# Fitting a nanobody to a mixed acidic and nonpolar site on glutamate–tRNA ligase

A surface that mixes exposed hydrocarbon with carboxylates asks two things of a binder: cover the nonpolar side chains, and leave the nearby acids with water or a polar partner. That was the problem posed by this site on glutamate–tRNA ligase from Eggerthellaceae, whose sequence here may represent one domain of the enzyme. All structures and binding effects described below were predicted by computation, and none was measured in a laboratory.

Target sequence: MFDGPNVTLDEKSVAKVLTKEGARADEVLVAVRAILANESNPWECDPLQDACRALTETLDLKAKFIFQPIRVAVTGSQVSPPLFESIELMDRNDVVARIDYTLKTVFNK

Starting nanobody (VHH): QVQLVESGGGLVQAGGSLRLSCAASGFTLSAYVVYWYRQAPGKEREWVAAISKKGTKTEYADSVKGRFTISRDNAKNTVYLQMNSLKPEDTAVYYCYVMSRYNYWGQGTQVTVSA

Structure prediction before any mutation:
């Protein structure tokens, strides 16, 4: 079975990061999806990280509220391999599919 | 049954070399990014290297760049870590890891580098 979209989401990480009051993780993941799905954005660690970090200004959230939801959605846990180095090594469509899976299963979107 | 099995560890003098292998059974390794981690006594597990599905892209922790080379042979369902210019600081249990639905870890192989 293709494992890209079927990441196992750690229940403690979901509670602490995704469904925590004030995290706005569904808004974050929707915005991140738009960045990562945009083929005009280079699929490279630094440009992707910079584009996602810019969401701190757009969404008025501190950096951890941007990056931790990405980490849980893409890797399944708060504890993971280096995030953007991992993303760079993955196929774009696989990463987007993991975000979509998380939005559907955690947020019913 | 799904397994990752590391091998190739041992005792080596500083400046020496070792080649670690990570063999997968029960699933096809070429579908995944594969990672090497290590854990020294009393320390947290730390990332060492990673390789893309086709082996065309690699990443390394700063502490091992230029000394370690990750590679894969998808026909043999195996990933390798060539470790050169070894230092005592490289002493650790080395694990391979596949970030998948099941988050597979191997059992680890001990590398000990003596002064």
């Amino acid at each position: 079975m293709f494992d890209g979209p079927n990441v196992t989401l750690d229940e403690k990480s979901v509670a602490k990061v995704l469904t925590k009051e004030g995290a706005r993780a569904d808004e974050v993941l929707v915005a991140v999806r738009a960045i990562l799905a945009n083929e005009s954005n280079p699929w490279e660690c630094d440009p992707l990280q910079d584009a996602c970090r810019a969401l701190t200004e757009t969404l008025d959230l501190k950096a951890k509220f941007i990056f931790q939801p990405i980490r849980v959605a893409v890797t399944g846990s708060q504890v993971s391999p280096p995030l953007f180095e991992s993303i760079e090594l993955m196929d774009r469509n696989d990463v987007v599919a993991r975000i979509d899976y998380t939005l559907k299963t955690v947020f019913n979107k | 049954q799904v397994q990752l099995v590391e091998s190739g560890g041992g005792l080596v003098q500083a400046g020496g070399s070792l080649r670690l292998s990570c063999a997968a059974s029960g699933f096809t390794l070429s579908a995944y990014v594969v990672y090497w981690y290590r854990q020294a006594p009393g320390k947290e597990r730390e990332w060492v290297a990673a390789i893309s599905k086709k082996g065309t892209k690699t990443e390394y922790a700063d502490s091992v760049k230029g000394r370690f080379t990750i590679s894969r042979d998808n026909a043999k369902n195996t990933v390798y870590l060539q470790m050169n210019s070894l230092k005592p600081e490289d002493t650790a249990v080395y694990y391979c890891y596949v970030m998948s639905r099941y988050n597979y870890w191997g059992q680890g192989t001990q590398v000990t580098v003596s002064a």

Residues are numbered sequentially along each chain, not by an antibody scheme. Every swap was made in the binder, and each candidate was compared with the parent, meaning the best design up to that point.

The target presented a loop containing P81 and P82, followed by a helix bearing E85, S86, E88 and L89, and then the acids D91 and D94. Its T75 and its N-terminal loop, including M1, F2, D3 and T8, completed the site. In the starting model, the binder's CDR1 reached D3, P81, S86 and L89, while CDR2 lay along the helix and extended to the acids beyond it. CDR3 touched T75 and T8, and the binder's framework W47 rested on P82.

## The starting contacts of the three CDRs

The first candidate combined Y32L, Y35L, S52D and Y97F, and was predicted to impair binding. In the parent, Y32 had hydrogen-bonded to target D3, while Y35 had packed on target P81 and S86 and hydrogen-bonded to the serine. Binder S52 had lain against target L89, and binder Y97 had only grazed P81. The candidate had no reliable placement, so its new contacts could not be read. Leucine cannot replace either tyrosine hydrogen bond, and aspartate brings charge to a nonpolar contact, but these possible costs could not be separated.

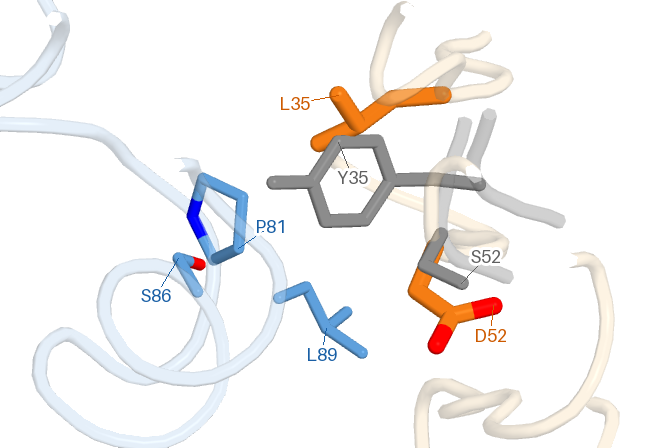
Binder swaps Y35L and S52D beside target P81, S86 and L89, with old side chains in gray, new ones in orange and target residues in blue. Here and below, any dashes link polar atoms that lie close in one sampled model; the text follows the consensus of the predictions, so the two can differ.

S52N, made alone in CDR2, was predicted to be neutral. The asparagine packed on target L89 as the serine had, suggesting that a slightly larger uncharged polar group fitted there. Binder K57 also gained a salt bridge with target E88, without any overall advantage. The parent stayed as it was.

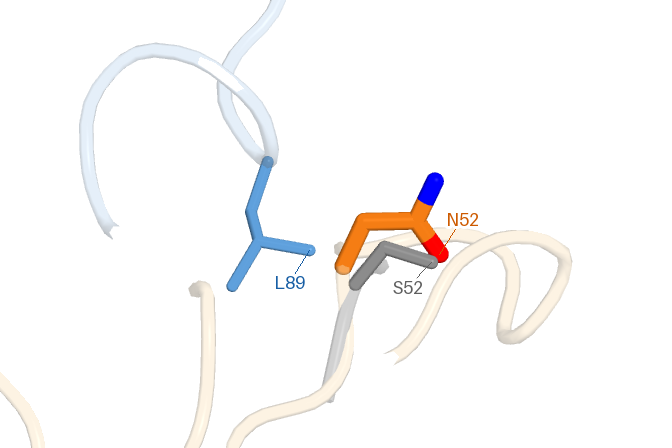
Binder swap S52N beside target L89.

Next came Y32W, K53H, E59V and M99E, together predicted to be deleterious. Besides the bond from binder Y32 to target D3, these swaps disturbed the salt bridges from K53 to target D91 and D94, the packing of E59 on target E85 and L89, and that of M99 on target T75. No dependable pose emerged. Histidine is shorter than lysine and mostly uncharged, and glutamate is far more polar than methionine, so either could have contributed.

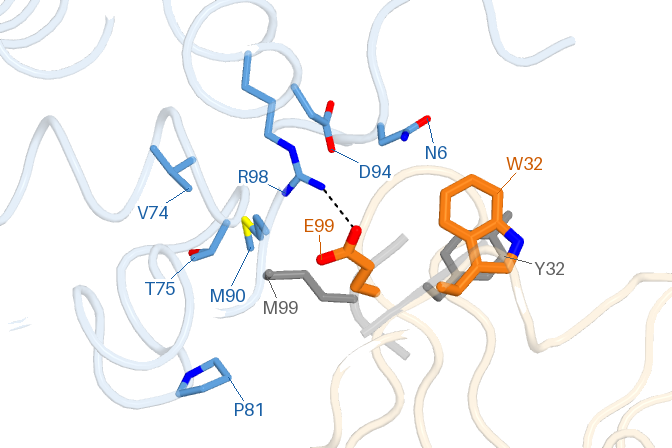
Binder swaps M99E and Y32W with nearby target residues, including V74, T75, P81, M90 and D94.

The combination of Y35W, A50R, E59D and S100T was also predicted to impair binding. Binder A50 had made only glancing contact with target L89, as had binder S100 with target D3. The model could not settle the candidate on the site. Tryptophan and arginine may have crowded the target helix, while aspartate may have been too short to reproduce the packing of binder E59, though no single cause was established.

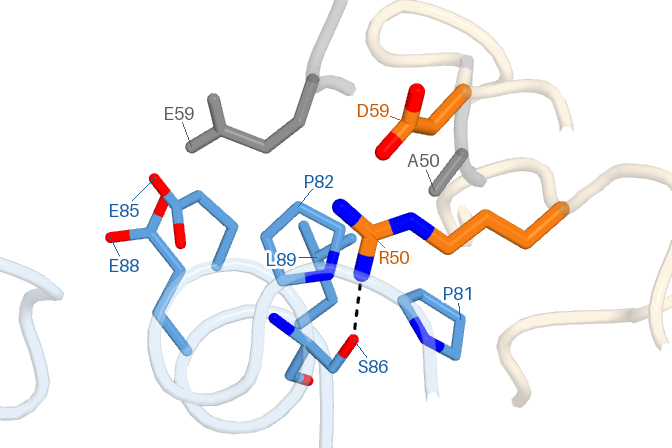
Binder swaps A50R and E59D with target P81, P82, E85, S86, E88 and L89.

Y32R, K57N and M99E gave a candidate predicted to be deleterious. Binder K57 had only brushed target W43, E88 and L89, whereas the other two positions had held firmer contacts with target D3 and T75. An arginine might in principle pair with D3, but the pose was too uncertain to show it. Both candidates carrying M99E had now fared worse, each with other swaps that could have been responsible. The starting design remained the parent.

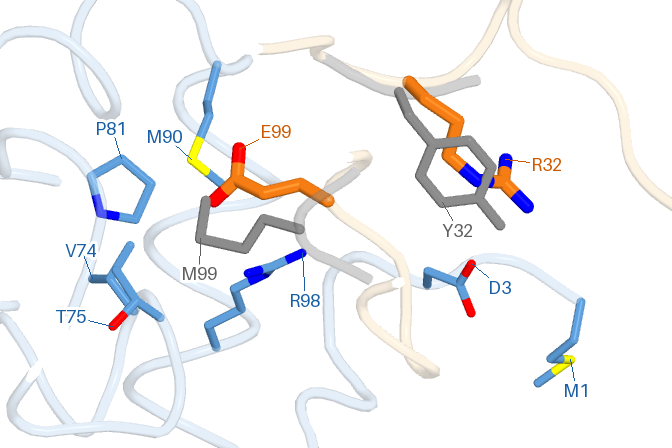
Binder swaps M99E and Y32R, laid onto the parent's pose, near target residues including M1, D3, T75 and P81.

## The L89 patch and the glutamates beside it

A31Y, V33I and S52N together were predicted to be beneficial. In CDR1, A31 had lacked a steady partner, and its tyrosine replacement packed on target F2. Binder I33 and N52 kept the contacts that valine and serine had made with target L89. Elsewhere, binder Y32 gained a hydrogen bond to the backbone of target M1, and binder E59 gained packing on target E88.

Since S52N had been neutral alone, the gain plausibly came from the added nonpolar surface in CDR1, although neither CDR1 swap was isolated. All three were carried forward into the new parent.

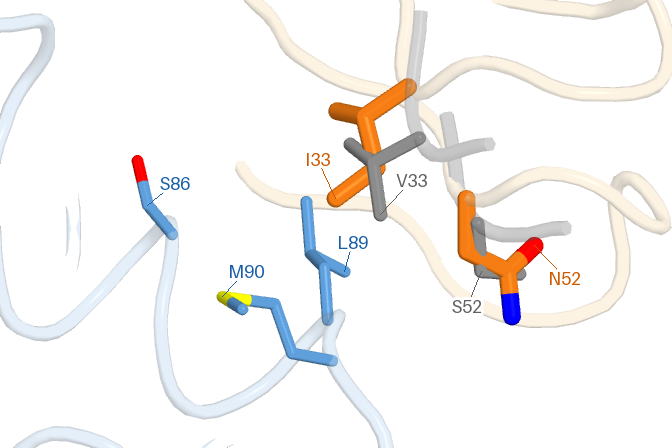
Binder swaps V33I and S52N beside target S86, L89 and M90.

The CDR2 set A50I, I51M and E59R was predicted to impair binding. Binder I50 packed on target E85 and L89, where alanine had scarcely reached the leucine, and M51 stayed as peripheral as isoleucine had been. Binder R59 kept the packing on E85 and replaced a close approach of like charges with a salt bridge to target E88.

Across the interface, however, binder Y32 lost its bond to the backbone of target M1, and binder R101 lost a backbone hydrogen bond to target D3. Attractive local chemistry may therefore have come at the expense of the fit at the target's N-terminus.

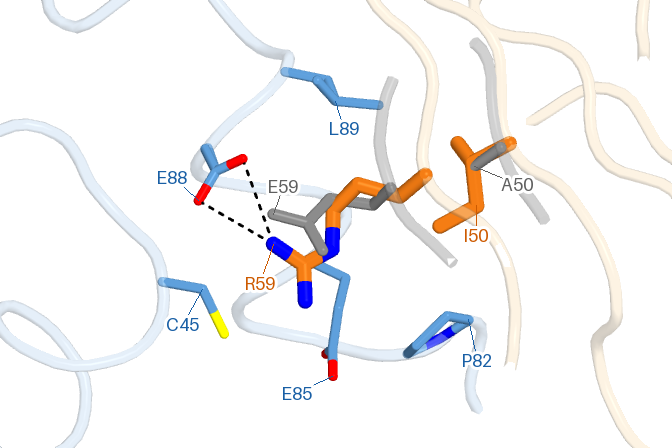
Binder swaps E59R and A50I with target C45, P82, E85, E88 and L89.

With T58V, E59Y and Y102F, the predicted effect was again deleterious. Binder V58 lost the threonine's slight contact with the target helix. Y59 packed on target E85 and L89 and hydrogen-bonded to E88, and F102 packed on target F2, where the tyrosine had only skimmed M1.

The binder also shifted on the target. Its K57 gained a salt bridge with E88, but its Y31 left F2, and the hydrogen bonds from its Y32 to M1 and its R101 to D3 disappeared. Those losses seemed to outweigh the gains, and the parent was retained.

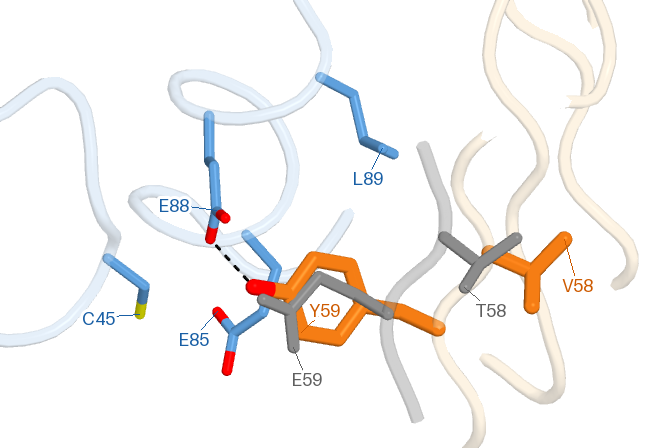
Binder swaps E59Y and T58V with target C45, E85, E88 and L89.

## CDR1 and CDR2 from the N-terminus to D94

Y31F, Y35H, A50D and K57N were predicted to impair binding severely. In the parent, Y31 had packed on target F2, Y35 had engaged target P81 and S86, and K57 had lain on target E88 and L89. No credible arrangement was found for the candidate. Histidine may have fallen short of S86, and aspartate at binder position 50 would have put negative charge near L89 and the helix glutamates. Neither explanation was tested separately.

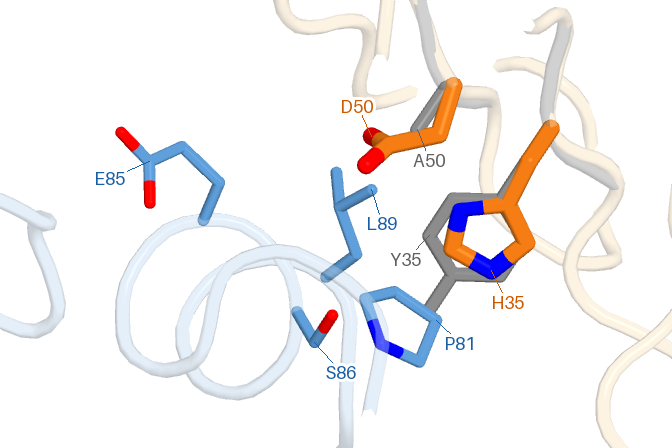
Binder swaps Y35H and A50D, laid onto the parent's pose, with target P81, E85, S86 and L89.

A candidate with Y31G, G55K, K57R and Y102G was predicted to be strongly deleterious. It removed the ring that had covered target F2 and another that had lightly touched target M1. It also altered the binder lysine lying on target E88 and L89, and replaced a CDR2 glycine with no steady partner. Its position on the target was unresolved. Lost aromatic packing was one possible cause, and altered loop shape another, since glycine allows backbone angles that other residues resist.

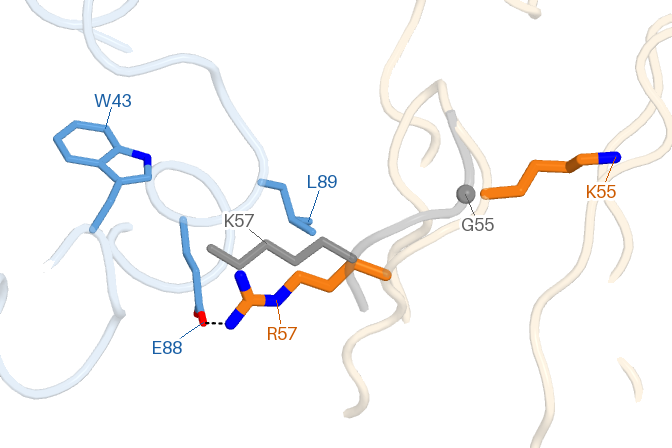
Binder swaps K57R and G55K near target W43, E88 and L89.

N52Y alone brought a large predicted impairment of binding. The binder's asparagine had packed on target L89, but the tyrosine variant could not be placed with confidence. With serine and asparagine both tolerated, a reasonable inference was that this position had too little room for a ring.

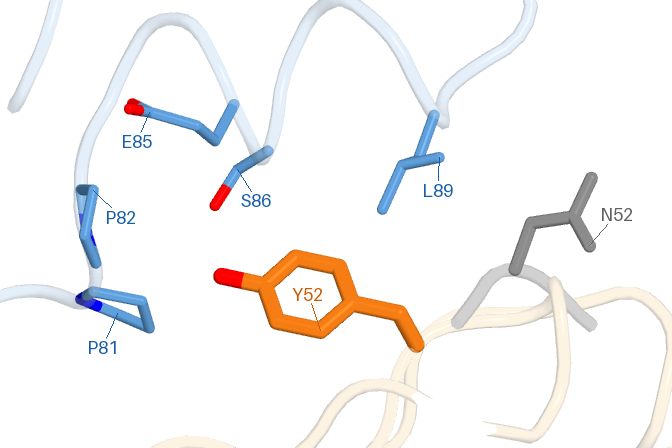
Binder swap N52Y with target P81, P82, E85, S86 and L89.

The single swap K53R was predicted to improve binding. Although binder K53 had bridged to target D91 and D94 in the starting design, it held no steady contact in the current parent. Arginine formed salt bridges with both acids. Its longer reach and broad guanidinium group, which can donate hydrogen bonds in several directions, probably suited the pair better. R53 was carried forward.

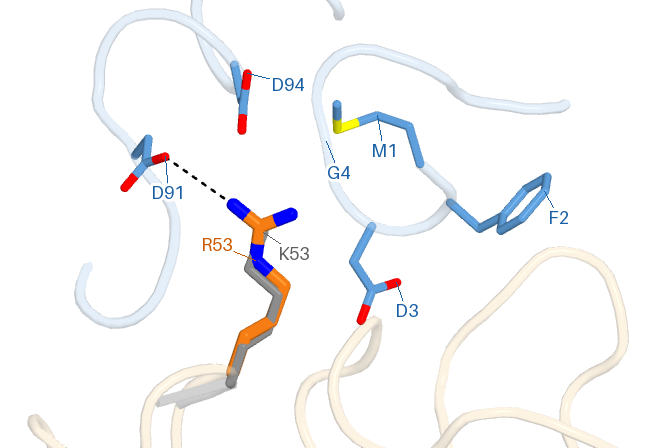
Binder swap K53R with target D91, D94 and the N-terminal residues M1 to G4.

On this parent, Y31G, N52S, G55K and K57R were predicted to be highly deleterious. Binder Y31 had again been covering target F2 and N52 had been packing on L89, while K57 had touched the target only lightly and G55 had no stable contact. The model gave no trustworthy pose. Because serine had served about as well as asparagine earlier, suspicion fell mainly on the other three swaps, all shared with a previous candidate that had fared much worse than its parent.

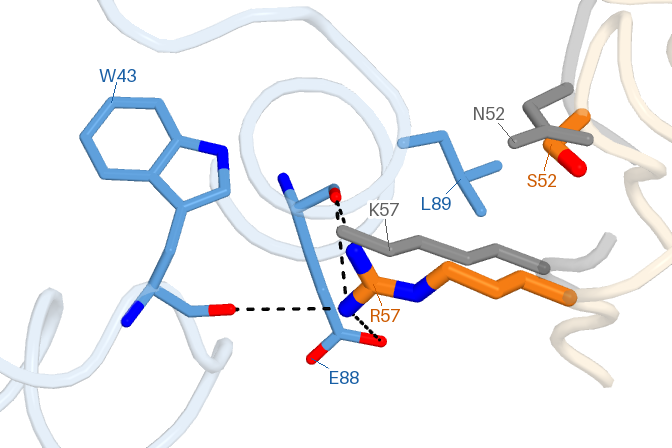
Binder swaps K57R and N52S near target W43, E88 and L89.

N52I by itself was predicted to weaken binding greatly. Isoleucine might seem a natural partner for target L89, yet the asparagine's packing gave way to an undetermined pose. Branching close to the backbone may have crowded the contact or distorted CDR2. Taken with N52Y, this suggested that the position needed a compact polar residue despite its nonpolar neighbor.

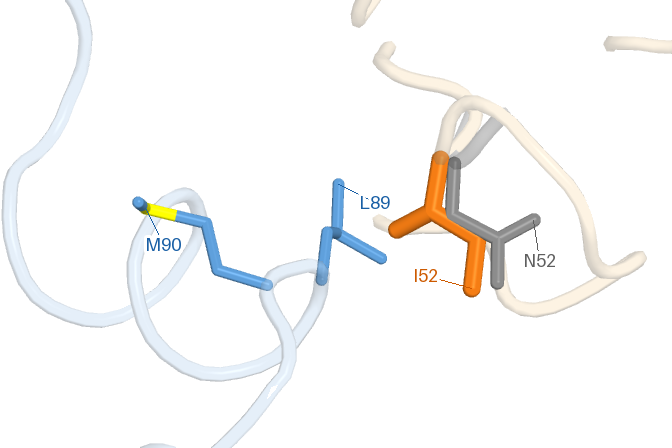
Binder swap N52I, laid onto the parent's pose, beside target L89 and M90.

T58A was predicted to leave binding essentially unchanged. The binder's threonine had grazed target E88 and L89, and alanine still grazed L89, consistent with a side chain that contributed little. The salt bridge from binder K57 to target E88 appeared once more without a net benefit, and the swap was not adopted at this point.

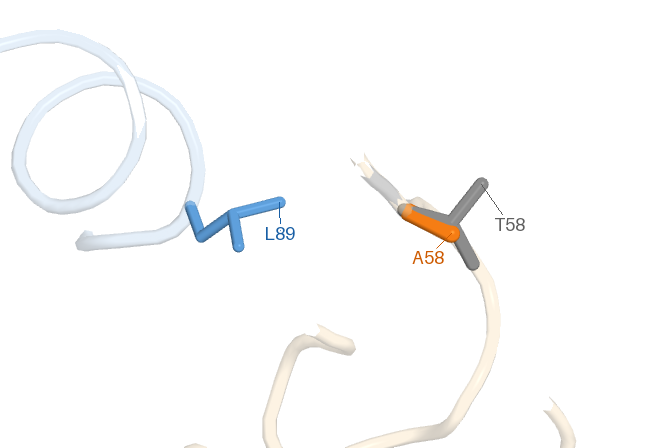
Binder swap T58A beside target L89.

## The proline loop and the adjoining helix

S30G, T58A, M99F and Y102E were jointly predicted to improve binding. In CDR3, M99 had packed on target T75 and P81, and phenylalanine kept both contacts while adding S80. Binder positions 30 and 102 had no steady partner before or after, and A58 remained marginal. Elsewhere the binder gained packing of Y31 on target M1 and of R101 on target T8, along with the K57 salt bridge to E88.

A flat ring against the proline loop was the most direct explanation, but M99F was never tested alone, and indirect effects of the other swaps remained possible. All four entered the new parent.

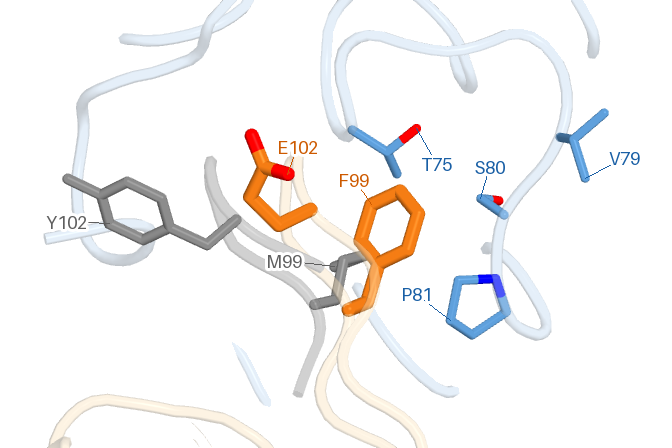
Binder swaps M99F and Y102E with target T75, V79, S80 and P81.

E59Y, this time alone, was predicted to be strongly deleterious. The binder's glutamate had packed on target E85 and E88 despite their like charge. Tyrosine kept that packing, added L89 and hydrogen-bonded to E88, while binder I33 gained contact with target M90 and binder R101 a backbone hydrogen bond to target T8.

Against this, the binder lost packing of Y31 on M1, W47 on E85 and K57 on E88. The ring may have displaced its neighbors, but the contacts did not fully explain so large a decline.

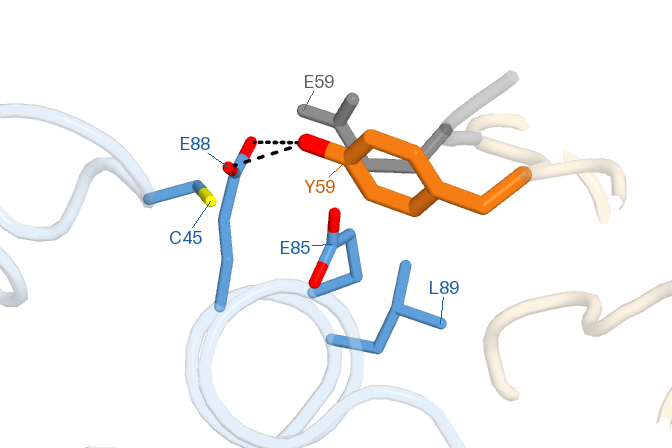
Binder swap E59Y with target C45, E85, E88 and L89.

Y35W on its own was predicted to impair binding sharply. The binder's tyrosine had packed on target P81 and hydrogen-bonded to S86, and no convincing pose survived its replacement. Tryptophan is wider and has no hydroxyl, so it probably could not satisfy both contacts. The poorer candidates carrying leucine or histidine here were consistent with a need for tyrosine's particular shape and reach.

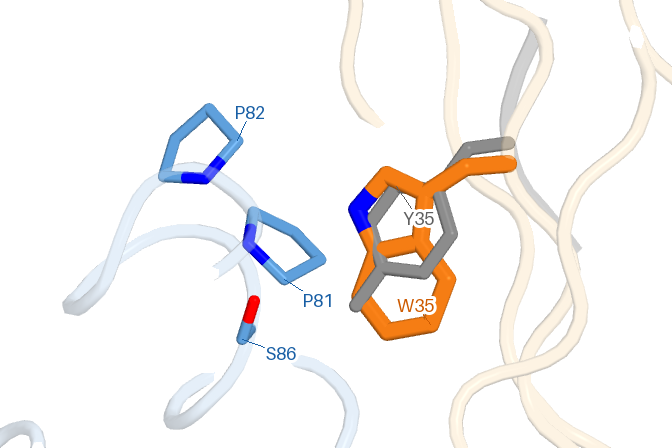
Binder swap Y35W with target P81, P82 and S86.

## The assembled interface

The best design carried S30G, A31Y, V33I, S52N, K53R, T58A, M99F and Y102E. It was predicted to bind far better than the starting nanobody, with moderate confidence in the modelled interface.

Final sequence: QVQLVESGGGLVQAGGSLRLSCAASGFTLGYYIVYWYRQAPGKEREWVAAINRKGTKAEYADSVKGRFTISRDNAKNTVYLQMNSLKPEDTAVYYCYVFSRENYWGQGTQVTVSA

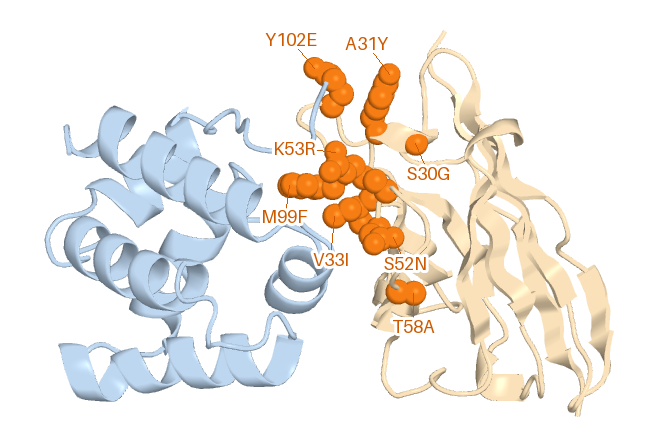
The whole final complex, with the target in pale blue, the binder in pale orange and side chains that differ from the start as orange spheres.

## What this target wants from a binder

The predictions favored aromatic cover for the target's proline loop. In the final model, binder Y35, Y97 and F99 all packed on P81, F99 extended to T75 and S80, and W47 covered P82 and E85. Tyrosine appeared especially suited to binder position 35, where it also hydrogen-bonded to target S86. At the target's N-terminus, the favored design placed Y31 against M1 and R101 against T8, though the support for Y31, like that for F99 and I33, came from combined swaps.

Around target L89, the predictions favored an aliphatic residue at binder position 33 and a small, uncharged polar one at 52. For the acidic edge they favored arginine at 53, which retained its salt bridge to target D91, and the best design kept K57 paired with target E88. Binder E59 was preferred in every comparison despite sitting near that same acid, while position 58 accepted either threonine or alanine.

The clearest things to avoid, each predicted to be costly on its own, were tryptophan at binder position 35, tyrosine or isoleucine at 52, and tyrosine at 59. With less certainty, the predictions also disfavored large or charged residues at 50, glutamate at 99, and combinations that stripped the ring from 31. New contacts on the target helix were not enough in candidates that gave up packing or hydrogen bonds at its N-terminus.